Biochemist: The target is a hemerythrin-like domain-containing protein from Rhodobacterales: MDDLDLKTRSGLPEALRVLLQDYPREAWEADPGFSGLVQFWLERHMMFRRLTEAMQTDAEAEMDGRLDREAMAPRLARMGNMLIEQLHGHHQIEDHHYFPVLSGLDQRLTRGFEILDRDHHAMDGLLDRFARSANGVLQGQTETGPFRDELLSFSGMLERHLHDEEDLIVPVILRHGAGGLG

The starting nanobody, numbered sequentially along its chain, is: QVQLVESGGGLVQAGDSLRLSCAASGRTSSIAAMAWFRQAPGKEREFVAAINWRDGDTYYADSVRGRFTISKDNAKNTVNLRMNSLKSEDTAIYYCAARVGISYIIYPGHDFNGYWGQGTQVTVSS

In silico complex, binder last:
Amino acid sequence: MDDLDLKTRSGLPEALRVLLQDYPREAWEADPGFSGLVQFWLERHMMFRRLTEAMQTDAEAEMDGRLDREAMAPRLARMGNMLIEQLHGHHQIEDHHYFPVLSGLDQRLTRGFEILDRDHHAMDGLLDRFARSANGVLQGQTETGPFRDELLSFSGMLERHLHDEEDLIVPVILRHGAGGLG
Amino acid sequence: QVQLVESGGGLVQAGDSLRLSCAASGRTSSIAAMAWFRQAPGKEREFVAAINWRDGDTYYADSVRGRFTISKDNAKNTVNLRMNSLKSEDTAIYYCAARVGISYIIYPGHDFNGYWGQGTQVTVSS
Repeated sequence: MDDLDLKTRSGLPEALRVLLQDYPREAWEADPGFSGLVQFWLERHMMFRRLTEAMQTDAEAEMDGRLDREAMAPRLARMGNMLIEQLHGHHQIEDHHYFPVLSGLDQRLTRGFEILDRDHHAMDGLLDRFARSANGVLQGQTETGPFRDELLSFSGMLERHLHDEEDLIVPVILRHGAGGLG
Repeated sequence: QVQLVESGGGLVQAGDSLRLSCAASGRTSSIAAMAWFRQAPGKEREFVAAINWRDGDTYYADSVRGRFTISKDNAKNTVNLRMNSLKSEDTAIYYCAARVGISYIIYPGHDFNGYWGQGTQVTVSS
């Protein structure tokens, strides 16, 4: 596997993280450019993380006998479908509107946006796999444990992608402004 | 962008079999899943069966498991529902539905966000 593939990478190469020296994560909220688009973008990413965490908590509670399957099922369906639709839509907007603009602002980072775009293509398959696993549980065809394992695997790859994306896009926006992003 | 047309409904006796078909047209290359729902008079629309278009996995409501079979014909962009051992409680309008793009999680009582056909009536008399 390519060591920069979503399934295997442990992070972006340091060359693609050069702006973090000037815009470290702990300084983002205090930066004059931290408003509007950046805040919205990070809130969307946190929503995706919270959805996976909530589903994981419910799955583990059901496995432990602390939550009935009947109570879990509607929550899993609602949260899972929200994740699927909102994440897919979010990636479509990024691929078609945001990444082309951001990629042009600092030529050192063009490869980073190519990696993130490749992640989005891979994520379509991961979302299908996730949905299939959830359907198996909800239809009584598989146990909650295997679903929880699939959810953890998906969540790990999602976190890898979201973290690397934030490291790349937030510093670029703080440095160059959001004016060209509309 | 996707149009769905159901066919095959009718009046049958309890214990009989019936086969419904749904033909998809338009921008069908992005279909991810197809499903059947049904609605009896005075009741909420309920899930019957679904098939994942890419891998062929099938899903059934408990009330029809073992009696109904969903299948697909990729060449005709058609999904079929073979209904065996029909009961009077199967009487309903049966709707075909299609979801495009990413697949979705199927749960009775939650909306299927996708394209819908006009429905076909199935009536099972005793």

Structural biologist: All structures and binding effects here are computed predictions, not measurements.

Biochemist: Should I expect Y59L with Y107T to leave binding intact, or change it?

Structural biologist: Change it, for the worse, the prediction says. The binder's Y59, in CDR2, lies against target N135 and Q139, and its Y107, in CDR3, against target A73, P74, A77 and L138. Smaller side chains may cover these surfaces poorly, but the variant has no reliable pose.

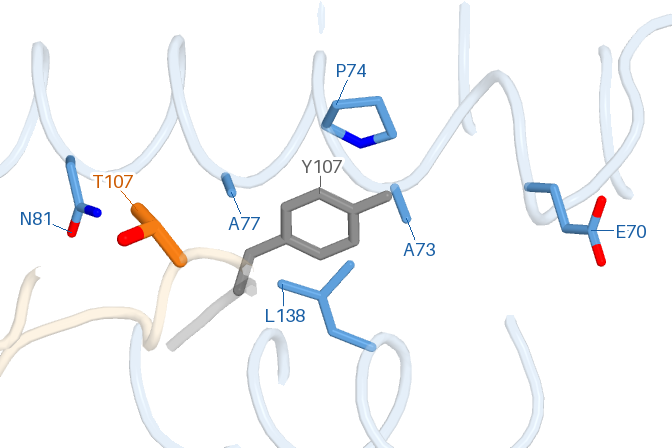
Y107T near target A73, P74, A77 and L138, with the old side chain gray, the new orange and target residues blue. Dashes in these pictures mark polar contacts in a single prediction; the text counts only contacts that most of the models share.

Biochemist: Is binding preserved in the D57G, I106T variant?

Structural biologist: No, predicted binding is reduced. Binder D57 only grazes target R132, and I106 hydrogen-bonds to target N135 through its backbone. Threonine could keep that bond, and the new pose is too uncertain to explain the loss.

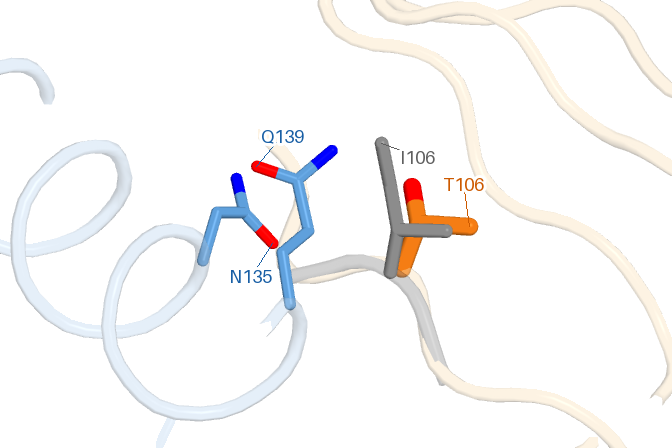
I106T beside target N135 and Q139.

Biochemist: Rate D55R with D57P as positive, negative, or null for affinity.

Structural biologist: Negative, by prediction. Binder D55 forms a salt bridge with target R132, so arginine could replace attraction with repulsion, while proline constrains CDR2. No dependable pose emerges to confirm either idea.

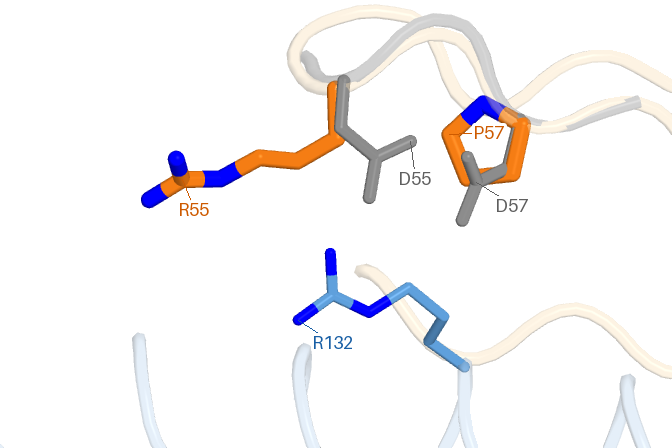
D55R and D57P laid onto the earlier pose, near target R132.

Biochemist: Is this binder improved by D57E, Y59K and S103N?

Structural biologist: It appears not; predicted binding worsens greatly. Binder Y59 loses the ring that meets target N135 and Q139, and S103, which brushes target I84, D128 and A131, grows larger. The placement is uncertain, and I can't single out a cause.

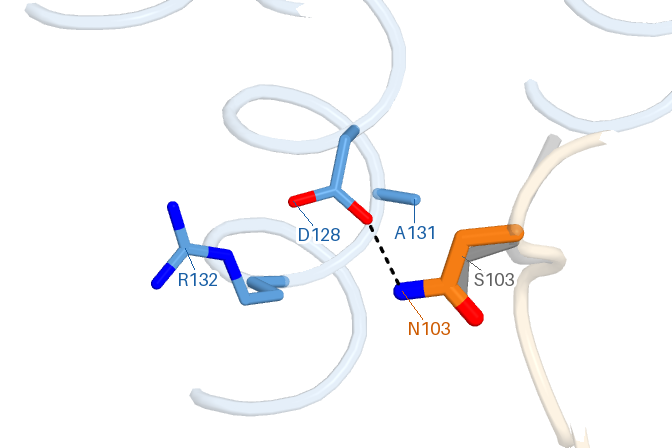
S103N near target D128, A131 and R132.

Biochemist: Give me a call on I102P: keep, cut, or indifferent?

Structural biologist: Keep; modelled binding improves, making this the parent sequence. Proline retains isoleucine's packing against target H88, D124 and L127 and adds I84, although binder D55 loses its salt bridge. The ring may steady CDR3 in a suitable shape.

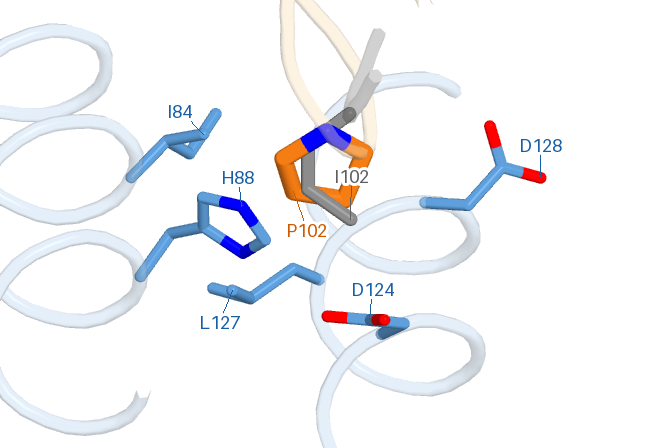
I102P among target I84, H88, D124 and L127.

Biochemist: Explain what A33V with N113A does to binding.

Structural biologist: It leaves predicted binding about unchanged, so the parent stays. Binder position 33, in CDR1, makes no lasting target contact either way. N113A removes a CDR3 hydrogen bond to target E85, which seems dispensable.

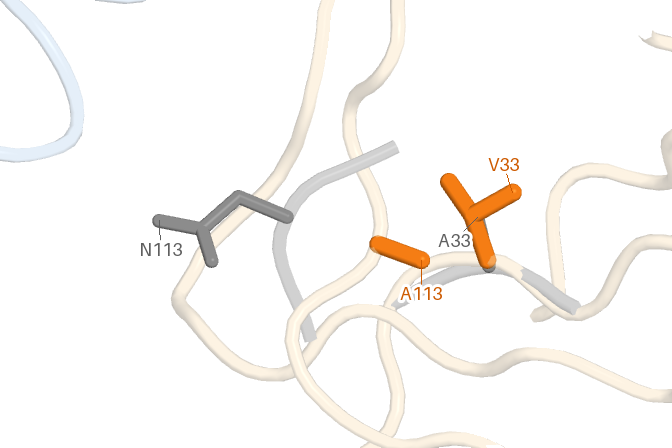
N113A and A33V, with the old binder laid onto the new pose.

Biochemist: Should I expect R54K with N113A to change binding?

Structural biologist: Yes, for the better in the model, and both enter the parent sequence. Neither new side chain holds onto the target, but the binder shifts. Its D55 and D57 form salt bridges with target R132, and its Y60 backbone bonds to target Q139. These gains may outweigh lost contacts with target E85, D124 and D128.

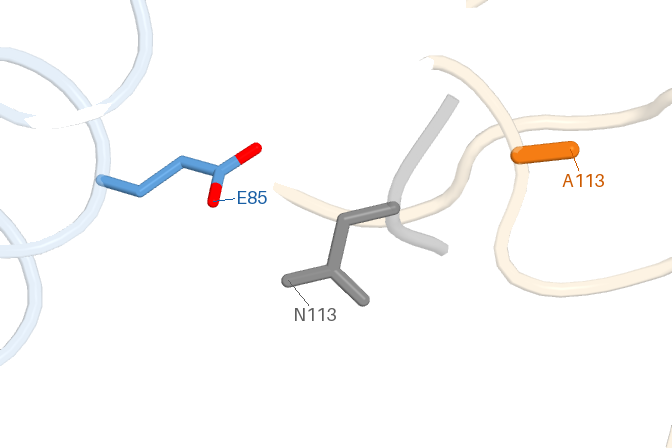
N113A near target E85.

Biochemist: Is binding preserved with D55S and Y104R?

Structural biologist: No, it's predicted to fall sharply. Serine gives up the salt bridge to target R132. Binder Y104 now packs against target I84, D124, L127 and D128 and hydrogen-bonds to H88 and D124. In a shifted pose, arginine pairs with both aspartates but leaves I84 and L127, so matching charges apparently can't offset the combined losses.

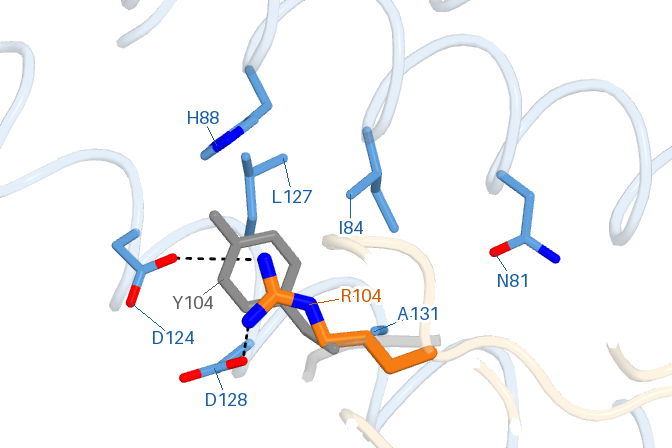
Y104R among target I84, H88, D124, L127 and D128.

Biochemist: How do A32S, A33V and R99H together rate for affinity?

Structural biologist: Positive, most likely, according to the model, and all three join the parent sequence. Binder positions 32 and 33 stay off the target, while R99H removes a salt bridge to target E85. Binder framework residue R65 gains packing against target Q139, but the contacts hardly explain the improvement.

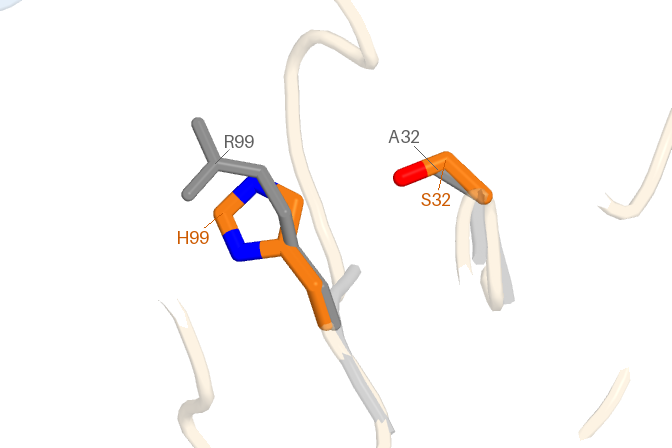
R99H and A32S, with the old binder laid onto the new pose.

Biochemist: Is the binder improved by N52Y?

Structural biologist: It appears not; computed binding barely changes, and we keep N52. Tyrosine reaches from CDR2 where asparagine doesn't, resting on target R132 and hydrogen-bonding to N135. However, the pose moves and binder Y60 and R65 release target Q139, perhaps cancelling the gain.

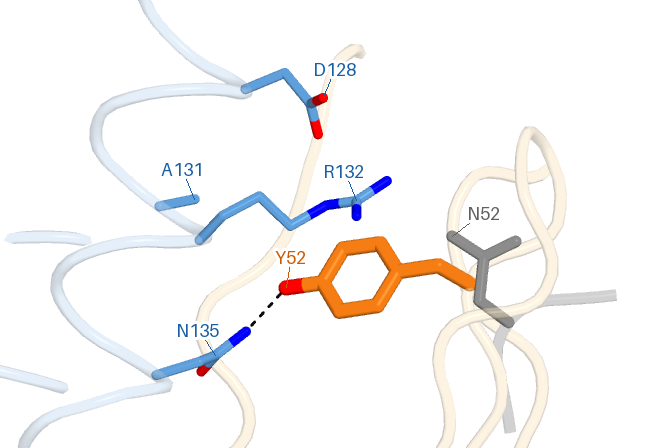
N52Y near target R132 and N135.

Biochemist: Keep or cut Y59W, Y104P and Y107N?

Structural biologist: Indifferent; predicted binding is flat, so the parent stands. Binder W59 still covers target N135 and Q139. P104 abandons tyrosine's contacts for a backbone bond to target N135, while N107 trades such a bond for packing on target A77 and L138. The rearranged interface seems to compensate.

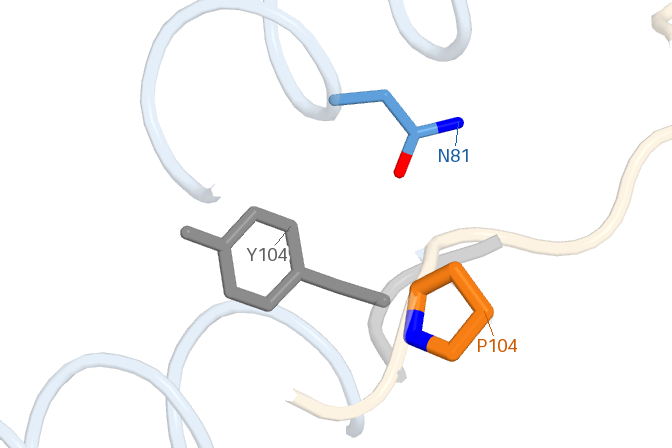
Y104P near target N81, with the old binder laid onto the new pose.

Biochemist: What do T58V, I105L and Y107K do?

Structural biologist: They impair predicted binding. Binder position 58 only skims the target either way. Positions 105 and 107 lose their backbone bonds to target N135: leucine moves into the patch around target A77, G80 and I84, and lysine rests on A77. That extra packing may not repay the shift, which also pulls binder Y60 and R65 off target Q139.

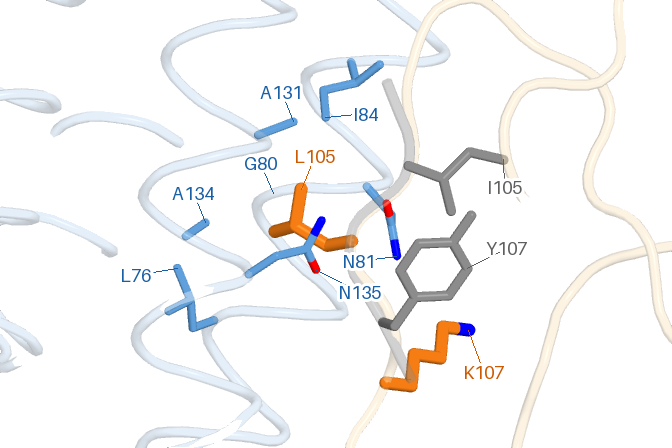
I105L and Y107K near target G80, N81, I84 and N135.

Biochemist: Does Y107L alone leave binding intact, or change it?

Structural biologist: It changes it, much for the worse in the prediction. Leucine settles against target A73, P74 and A77, losing the backbone bond to N135. Binder Y104 also loses its packing on target I84 and its bond to D124. I infer that this tyrosine helps position the whole loop.

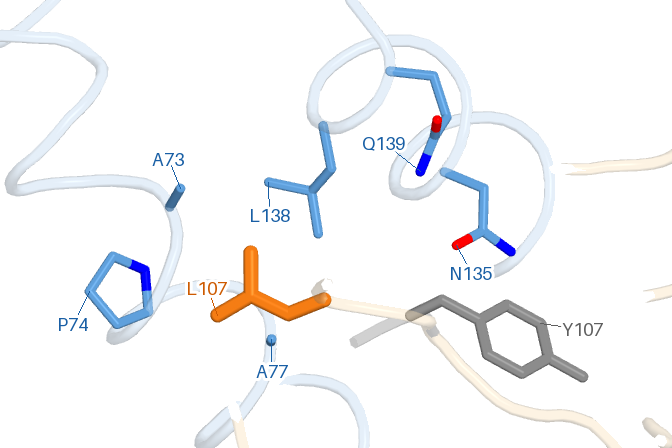
Y107L near target A73, P74, A77 and N135.

Biochemist: Is binding preserved with D57V, S103V and I105L?

Structural biologist: No, modelled binding drops. Binder V57 cannot keep the salt bridge to target R132. V103 gains packing around target I84 and L127, and L105 again swaps its N135 bond for the A77 patch. Despite the added hydrophobic contact, the shifted binder loses the Y60 and R65 bonds to target Q139, a plausible cost.

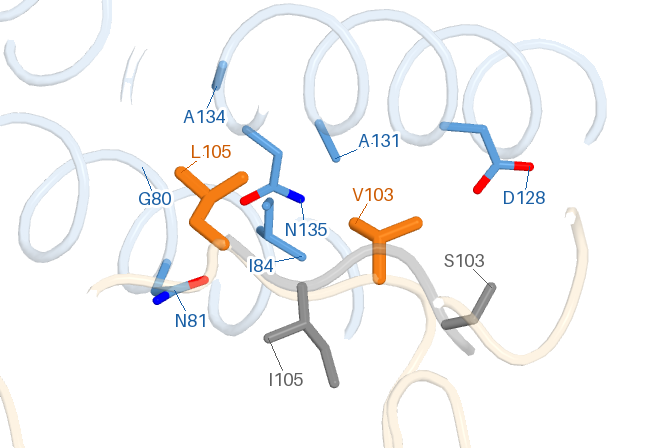
I105L and S103V near target N81, I84, D128 and A131.

Biochemist: Rate S29F with Y107L for affinity.

Structural biologist: Negative, most likely, on the prediction. Binder position 29, in CDR1, has no stable target contact before or after. L107 again leaves target N135 for A73, P74 and A77, consistent with its effect alone, and binder Y60 and R65 let go of target Q139.

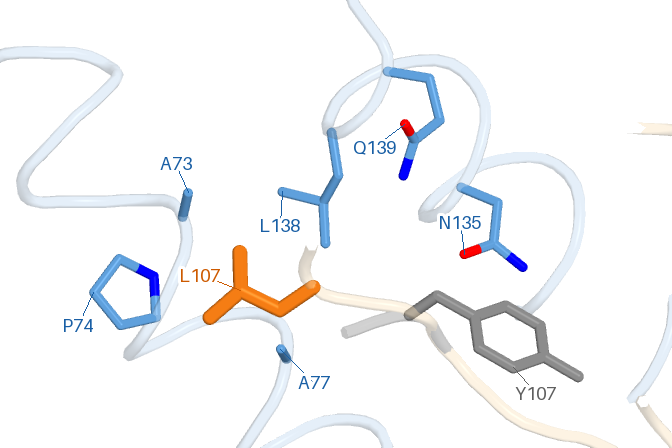
Y107L beside target A73, P74, A77 and N135.

Biochemist: Is the binder improved by I105H with Y107N?

Structural biologist: It appears not; predicted binding is far weaker. Both positions keep their backbone bonds to target N135, and histidine adds packing on N81. Binder Y60 and R65 lose target Q139, but that also happens in variants that hold steady, so the large drop is poorly explained.

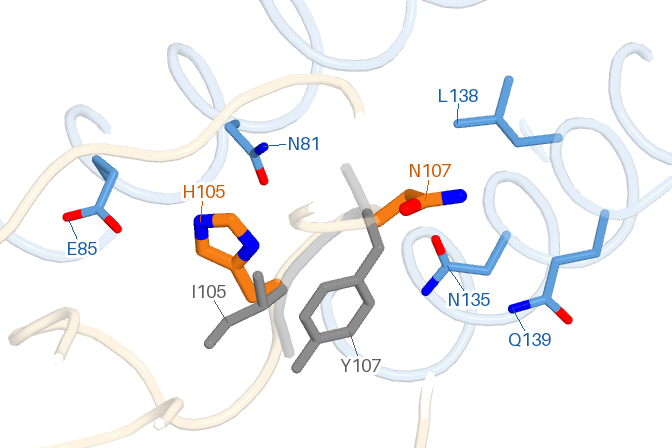
I105H and Y107N near target N81 and N135.

Biochemist: What's your call on Y59F, I105Y and Y107W?

Structural biologist: Cut; computed binding worsens greatly. Binder F59 keeps its packing on target N135 and Q139, both CDR3 backbone bonds to N135 survive, and Y105 adds contact with target N81. Bulkier rings might strain the loop, but the contacts show little damage.

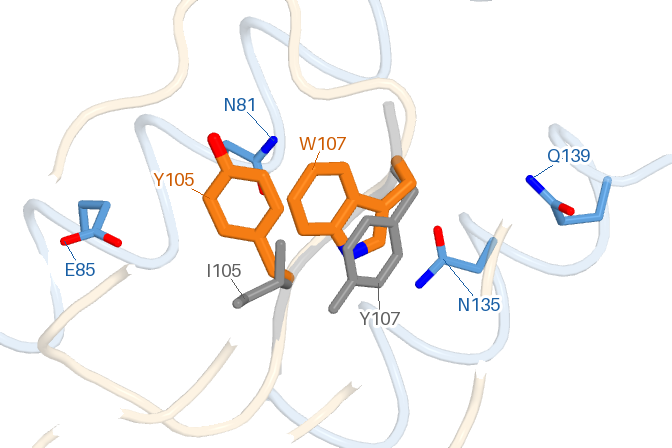
I105Y and Y107W near target N81, N135 and Q139.

Biochemist: Explain what D55E, Y104G and I106T do.

Structural biologist: They severely impair predicted binding, leaving no trustworthy pose. Glutamate keeps the charge facing target R132 but lengthens its reach, and glycine removes the binder's Y104 ring. Binder I106 now fills the largely nonpolar patch of target A77, G80, I84, A131 and A134, which polar threonine probably suits less well.

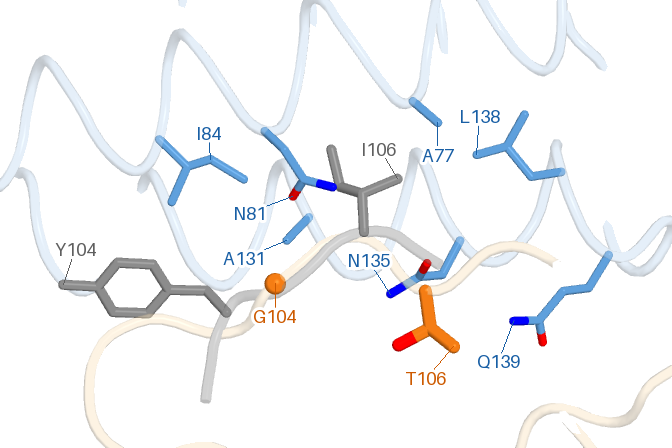
I106T and Y104G near target A77, I84, A131 and N135.

Biochemist: Which design comes out best?

Structural biologist: The one carrying A32S, A33V, R54K, R99H, I102P and N113A. It is predicted to bind far better than the start, with moderate confidence in its interface: QVQLVESGGGLVQAGDSLRLSCAASGRTSSISVMAWFRQAPGKEREFVAAINWKDGDTYYADSVRGRFTISKDNAKNTVNLRMNSLKSEDTAIYYCAAHVGPSYIIYPGHDFAGYWGQGTQVTVSS

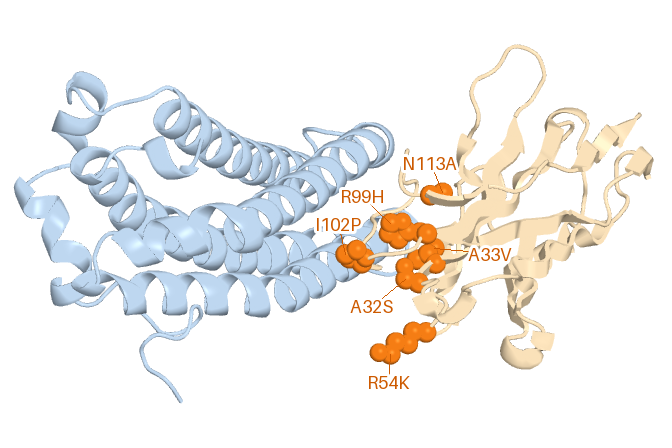
The final complex, target pale blue and binder pale orange, with side chains that differ from the start as orange spheres.

Biochemist: What does this target want from a binder?

Structural biologist: The predictions favor a CDR3 fitted against its helices: proline at binder 102 beside target H88, a hydrophobic side chain at 106 in the A77 patch, and backbone bonds from I105 and Y107 to target N135. Tyrosine at 104 suits the mixed surface of target I84, L127 and D124, although one rearranged variant manages without it.

Outside CDR3, they favor acidic residues at binder 55 and 57 for target R132, an aromatic ring at 59 over target N135 and Q139, and bonds from framework Y60 and R65 to Q139. Pairing with target E85 looks optional.

They argue against leucine at 107 and against combinations that replace I105 or remove those acidic side chains. Extra packing is not expected to help when it displaces the existing polar contacts.